The target was the addiction module toxin RelE from the Patescibacteria group, possibly a single domain of it.

Target sequence: MKLKIHYHRSNSGRNVISDYINLLDKKIQYEIYSFLKRFENDFHFRQYPHCKKITKDVFEIRIKIKDSYRILYGFIYNGAVVFLHIFKKKTNKIPKKDLKLAINRLKSYEQ

Starting antibody Fv, numbered sequentially along each chain: VH: EVQLQQSGPELVKPGASVKVSCKASGYDITRYAVYWVKQNHGESLEWIAYIYALLRYSFYNQKFQGKATVTLDKSSSTAFMHLNSLTSEDSAVYYCARLSLKSAFWGQGTLVTVSA VL: QAVVTQESALTTSPGETVTLTCRSSTGAITDGHYPNWVQEKPDHLFSGLIGVKSKRFPGVPARFSGSLTGDKAVLTITGAQTEDEAIYFCALAYNGHLVFGGGTKLTVL

All structures and binding effects below were computed, and none is an experimental finding.

## Step 1

The mutations were heavy R56F, heavy L101R and light K53R. Heavy Arg56 had rested against target Arg9, and heavy Leu101 against target Ile76 and Tyr77, with a backbone hydrogen bond to Glu110. Light Lys53 had no lasting contact.

The variant was predicted to bind more tightly and became the parent sequence. Heavy Phe56 met target Arg9 and Gly13, heavy Arg101 kept Tyr77 and formed a salt bridge with Glu110, and light Arg53 stayed unengaged. Pairing opposite charges and removing an arginine beside Arg9 may both have helped.

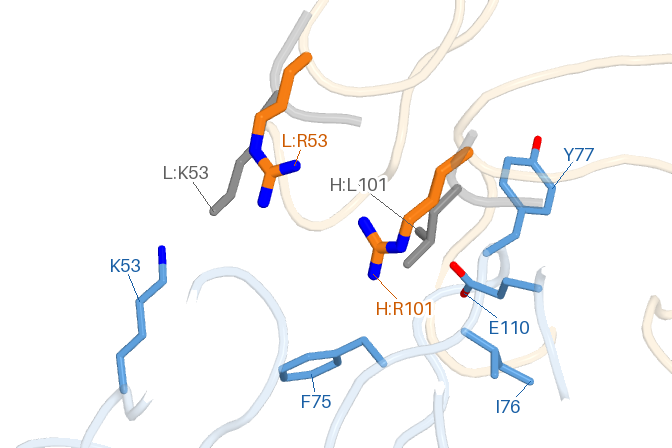
Heavy L101R and light K53R with target Ile76, Tyr77 and Glu110, showing old side chains in gray, new ones in orange and target residues in blue. Dashes in these pictures mark polar contacts in a single prediction; a bond that most other predictions lack is treated as absent in the text.

## Step 2

Heavy L54Y replaced a leucine touching target Ser108 and Tyr109, and light N95R an asparagine touching target Leu3.

The predicted verdict was greatly reduced binding, so the parent stayed. The complex could not be modelled reliably, leaving no contacts to explain the loss.

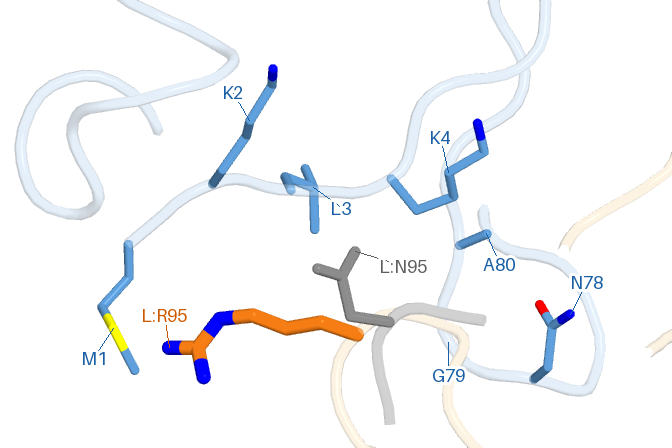
Light N95R with target Met1 to Lys4.

## Step 3

The same residues were mutated by heavy L54H, beside target Ser108 and Tyr109, and light N95W, beside target Leu3.

For predicted binding, the pair was harmful and was dropped. Light Trp95 reached target Met1, Leu3 and Phe43 and bonded backbone to backbone with Lys4. However, heavy His54 lost target Tyr109, and heavy Tyr57 lost Lys4. The added hydrophobic contact apparently did not repay these losses.

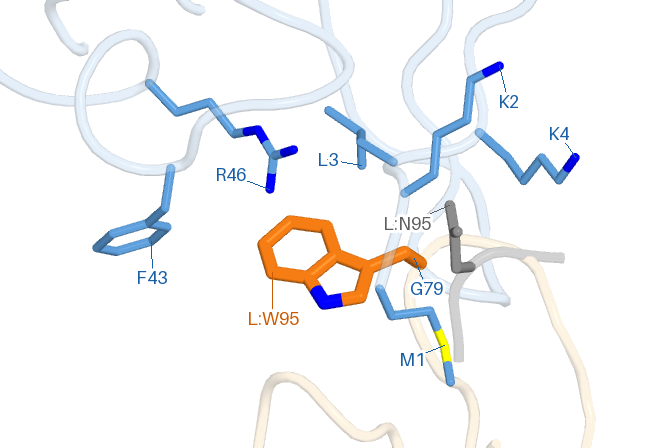
Light N95W with target Met1, Leu3, Lys4 and Phe43.

## Step 4

This step combined heavy F56D, heavy Y57F and light G96A. Heavy Phe56 had touched target Arg9 and Gly13. Heavy Tyr57 had lain against target Lys4 and His6, hydrogen-bonding to Lys4, and light Gly96 had shared a backbone hydrogen bond with target Asn78.

Were the binder to take these on, the expected result would be a loss of binding, so it kept none. Heavy Asp56 only grazed target Arg9, and heavy Phe57 kept its packing without the hydrogen bond. Light Ala96 retained its bond and added target Lys4. Losing the aromatic surface at heavy 56 was one plausible cost.

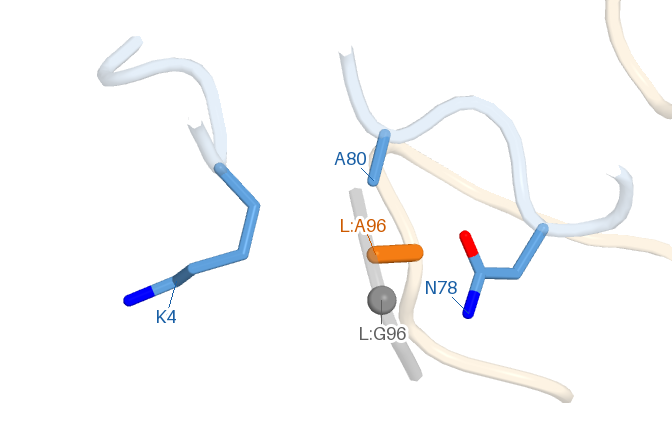
Light G96A with target Lys4 and Asn78.

## Step 5

Heavy Y57F, at the tyrosine contacting target Lys4 and His6, was tried with heavy Y32H and light H97R. Heavy Tyr32 had touched target Gln111, and light His97 had brushed target Asn78.

The predicted outcome was a gain of affinity, and all three were carried forward. Heavy His32 settled against target Glu110 and hydrogen-bonded to its backbone, a possible source of the gain. Light Arg97 remained marginal. Heavy Phe57 still covered target Lys4 and His6, suggesting that the tyrosine hydroxyl was dispensable.

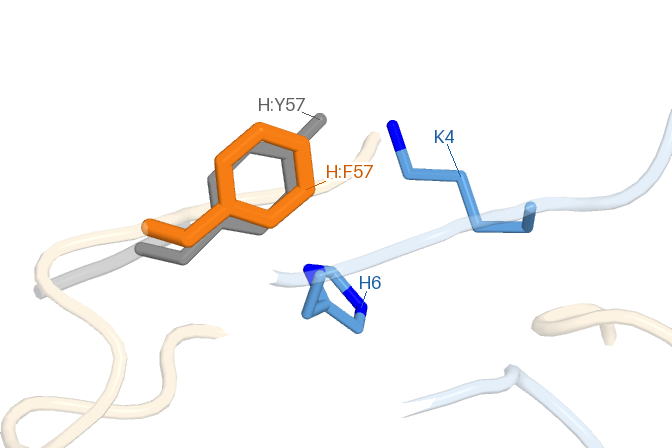
Heavy Y57F with target Lys4 and His6.

## Step 6

Heavy Y52F and heavy L54R both lay in CDR-H2, where Tyr52 had contacted target Ile76 and Tyr109, and Leu54 target Tyr109.

The model suggested higher affinity than before, and both entered the parent sequence. Heavy Phe52 preserved the packing. Heavy Arg54 kept target Tyr109 while hydrogen-bonding to Asn11 and the Arg9 backbone. Its long, flexible side chain probably reached polar partners unavailable to leucine, though its effect was not isolated.

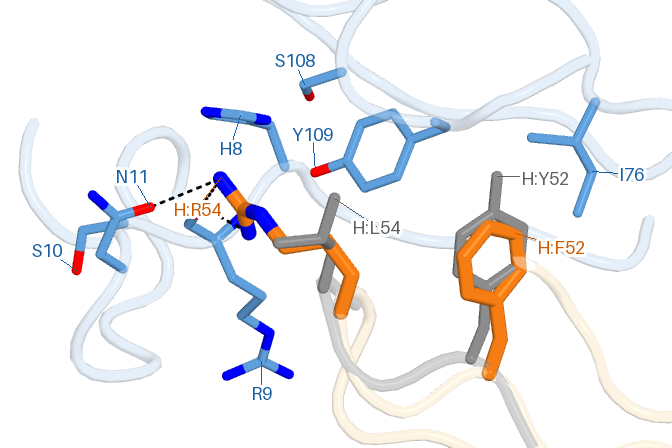
Heavy L54R and Y52F with target Arg9, Asn11, Ile76 and Tyr109.

## Step 7

The mutations were heavy R31I, heavy S100F and light G96Q. Heavy Arg31 had hydrogen-bonded to the backbone of target Ser108 and Glu110. Heavy Ser100 had skimmed target Tyr77, Glu110 and Gln111, and light Gly96 had bonded to Asn78.

This binder was predicted to be much looser than the parent and was discarded. Heavy Ile31 touched only target Gln111, and heavy Phe100 found little contact. Light Gln96 engaged target Lys4 and Asn78, but heavy Tyr35 and Tyr50 lost their packing against Asn78. Crowding there and the missing heavy Arg31 bonds were plausible causes.

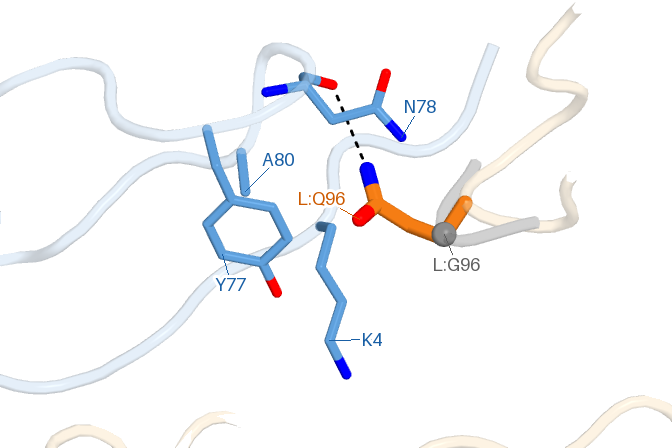
Light G96Q with target Lys4 and Asn78, the old binder overlaid on the new pose.

## Step 8

Heavy H32K replaced the histidine against target Glu110, and heavy F59Q the phenylalanine against target Lys4.

The computed verdict was reduced binding, and neither was kept. Heavy Lys32 contacted target Gln111 instead of pairing with Glu110, while heavy Gln59 held Lys4 and added a hydrogen bond. The rings may have supplied better packing than these flexible replacements.

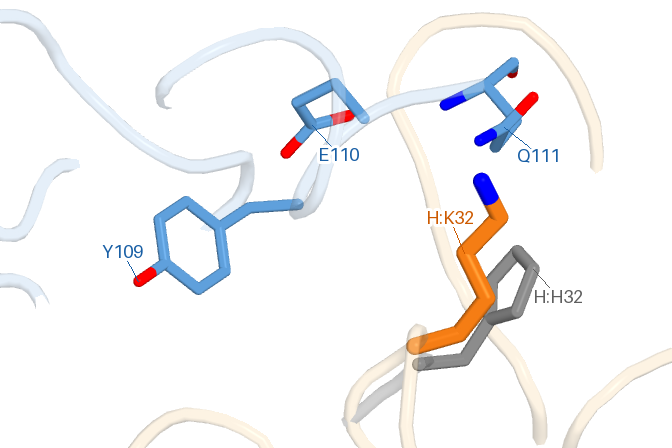
Heavy H32K with target Glu110 and Gln111.

## Step 9

Heavy L55W came with light G96L and R97N. Heavy Leu55 had sat against target His6 and Tyr109. Light Gly96 had bonded to target Asn78, which light Arg97 scarcely reached.

For binding, the set was predicted to be very harmful, and the parent stood. No dependable pose emerged, so crowding by the larger residues remained only a guess.

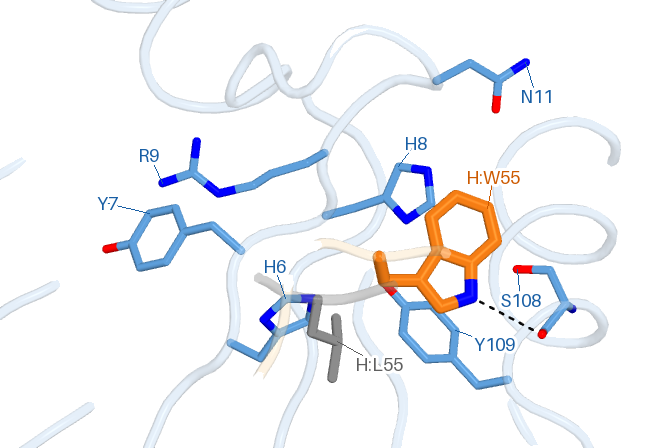
Heavy L55W with target His6 and Tyr109.

## Step 10

Light Y34S alone replaced a CDR-L1 tyrosine that had leaned on target Tyr77 and Gly79.

With this mutation, the expected result was improved binding, and it joined the parent sequence. Light Ser34 hydrogen-bonded to the target Tyr77 backbone. Heavy Leu55 also gained target Val82, and light Arg53 was no longer close to the like-charged target Lys56. A small polar side chain probably let the binder seat better against this loop.

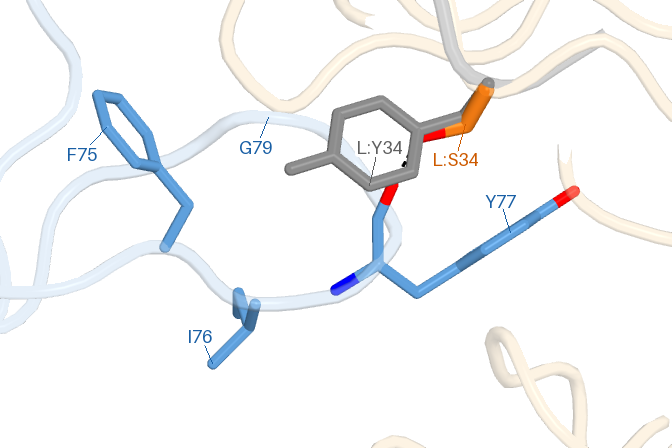
Light Y34S with target Tyr77 and Gly79.

## Step 11

Light Y94W, N95R and G96P altered CDR-L3. Light Tyr94 had grazed target Asn78, and light Gly96 had bonded to it. Light Asn95 had touched target Met1 and Leu3 and hydrogen-bonded to the Lys2 and Lys4 backbone.

The predicted outcome was a large loss of affinity, and the set was dropped. The pose shifted, leaving light Trp94 and Pro96 without stable contacts and light Arg95 against target Gly79. Heavy Tyr35 lost target Asn78. Proline lacks a backbone NH and restricts loop shape, which may have compounded the loss of the asparagine's bonds.

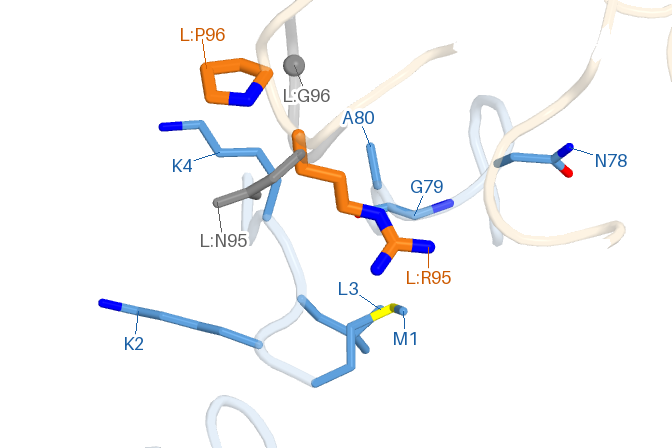
Light N95R and G96P with target Met1 to Lys4, Asn78 and Gly79, the old binder overlaid on the new pose.

## Step 12

The mutations were heavy F52Y, F56E and R101W. Heavy Phe52 had contacted target Ile76, Tyr109 and Glu110, heavy Phe56 target Arg9 and Gly13, and heavy Arg101 target Tyr77.

The model put affinity far lower than before, so the parent remained. Heavy Tyr52 bonded to the target Glu110 backbone, heavy Glu56 formed a salt bridge with Arg9, and heavy Trp101 covered Ile76 and Tyr77. Heavy Arg54 lost its bond to target Asn11, but the contacts hardly explained so large a drop.

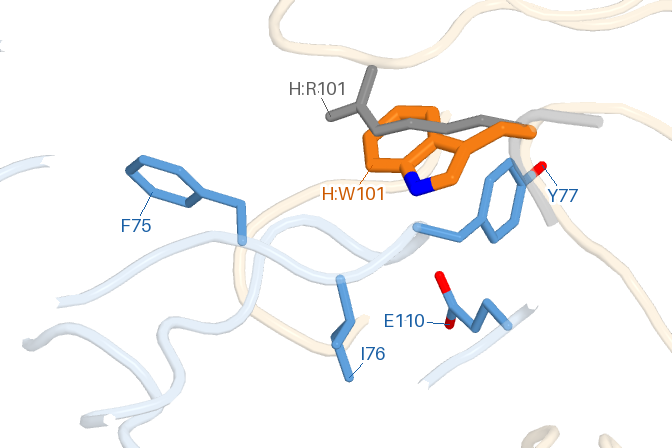
Heavy R101W with target Ile76, Tyr77 and Glu110.

## Step 13

Heavy A33M, heavy S58D and light K55N replaced residues with no persistent target contact.

Predicted binding was about on par with the parent, which was retained. Heavy Met33 reached target Ile76, heavy Asp58 brushed His6, and light Asn55 stayed unengaged. Heavy Arg31 lost target Ser108, so gains and losses may have cancelled.

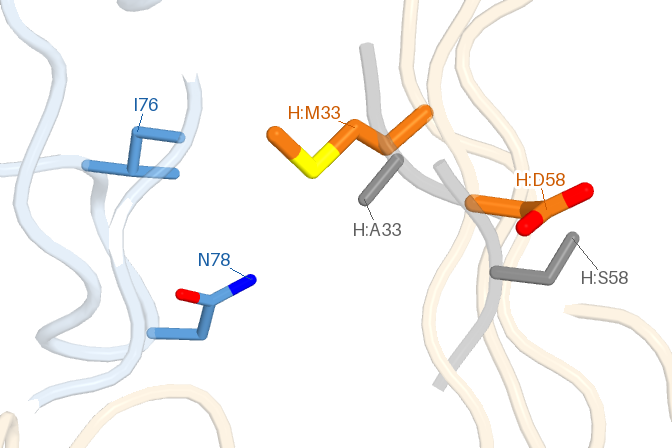
Heavy A33M and S58D with target Ile76 and Asn78.

## Step 14

Heavy L55Q replaced the leucine against target His6, Val82 and Tyr109, and light S34V the serine bonded to the target Tyr77 backbone.

The predicted verdict was essentially unchanged binding, and neither was adopted. Heavy Gln55 kept target Tyr109 and hydrogen-bonded to Ser108, which heavy Arg31 lost. Light Val34 rested against target Tyr77, hinting that small size mattered more there than serine's hydroxyl.

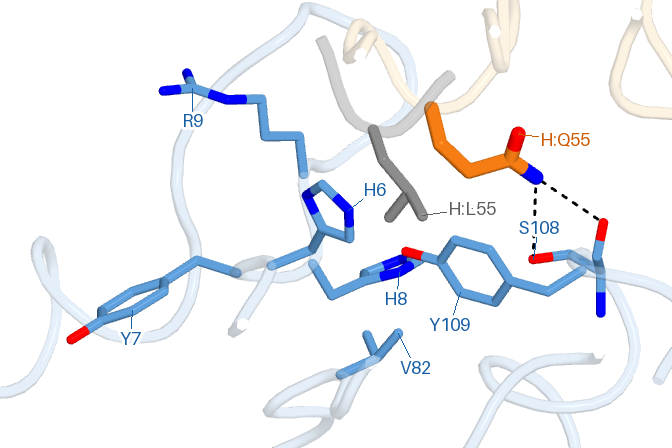
Heavy L55Q with target His6, Val82, Ser108 and Tyr109.

## Step 15

Heavy Y35N and R101N replaced residues that had both touched target Tyr77. Heavy Tyr35 had also lain against target Asn78 and hydrogen-bonded to it.

For predicted binding, the pair was severely harmful and was dropped. Heavy Asn35 scarcely reached target Tyr77, and heavy Asn101 bonded only to the Ile76 backbone. The shorter side chains probably left the Tyr77–Asn78 loop poorly enclosed.

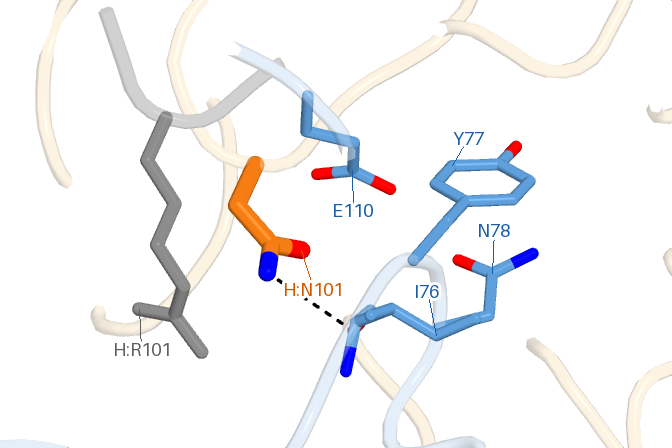
Heavy R101N with target Ile76, Tyr77, Asn78 and Glu110.

## The best design and what the predictions favored

The best design, from step 10, was predicted to bind far better than the start, with a confidently modelled interface. It carried heavy Y32H, Y52F, L54R, R56F, Y57F and L101R, and light Y34S, K53R and H97R.

Final sequence: VH: EVQLQQSGPELVKPGASVKVSCKASGYDITRHAVYWVKQNHGESLEWIAYIFARLFFSFYNQKFQGKATVTLDKSSSTAFMHLNSLTSEDSAVYYCARLSRKSAFWGQGTLVTVSA VL: QAVVTQESALTTSPGETVTLTCRSSTGAITDGHSPNWVQEKPDHLFSGLIGVRSKRFPGVPARFSGSLTGDKAVLTITGAQTEDEAIYFCALAYNGRLVFGGGTKLTVL

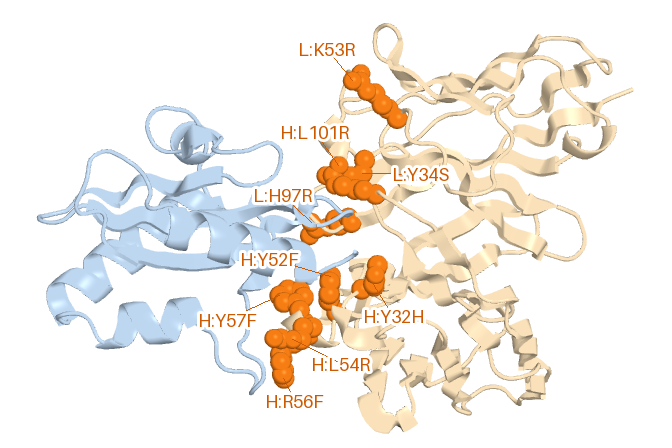
The final complex, with the target in pale blue, the binder in pale orange and mutated side chains as orange spheres.

The predictions favored enclosing target Tyr77 and Asn78 with large side chains at heavy Tyr35, Tyr50, Leu99 and Arg101, and small ones at light Ser34 and Gly96. Only light Y34S was tested alone, so the other preferences were inferred from combinations and contacts.

Along target Ser108 to Glu110, they favored hydrogen bonding from heavy Arg31 and packing from heavy His32, Phe52 and Leu55, with glutamine apparently tolerated at heavy 55. Heavy Arg54 supplied a long hydrogen-bond donor for target Arg9 to Asn11. Aromatic rings at heavy 56, 57 and 59 suited target Arg9, His6 and Lys4, while light Asn95 held the target's N-terminal backbone.

The predictions disfavored variants with an acid at heavy 56, even one pairing with target Arg9, and those replacing light Asn95, light Gly96 or heavy Arg101. New contacts were best avoided when they came at the expense of the hold on target Tyr77 and Asn78.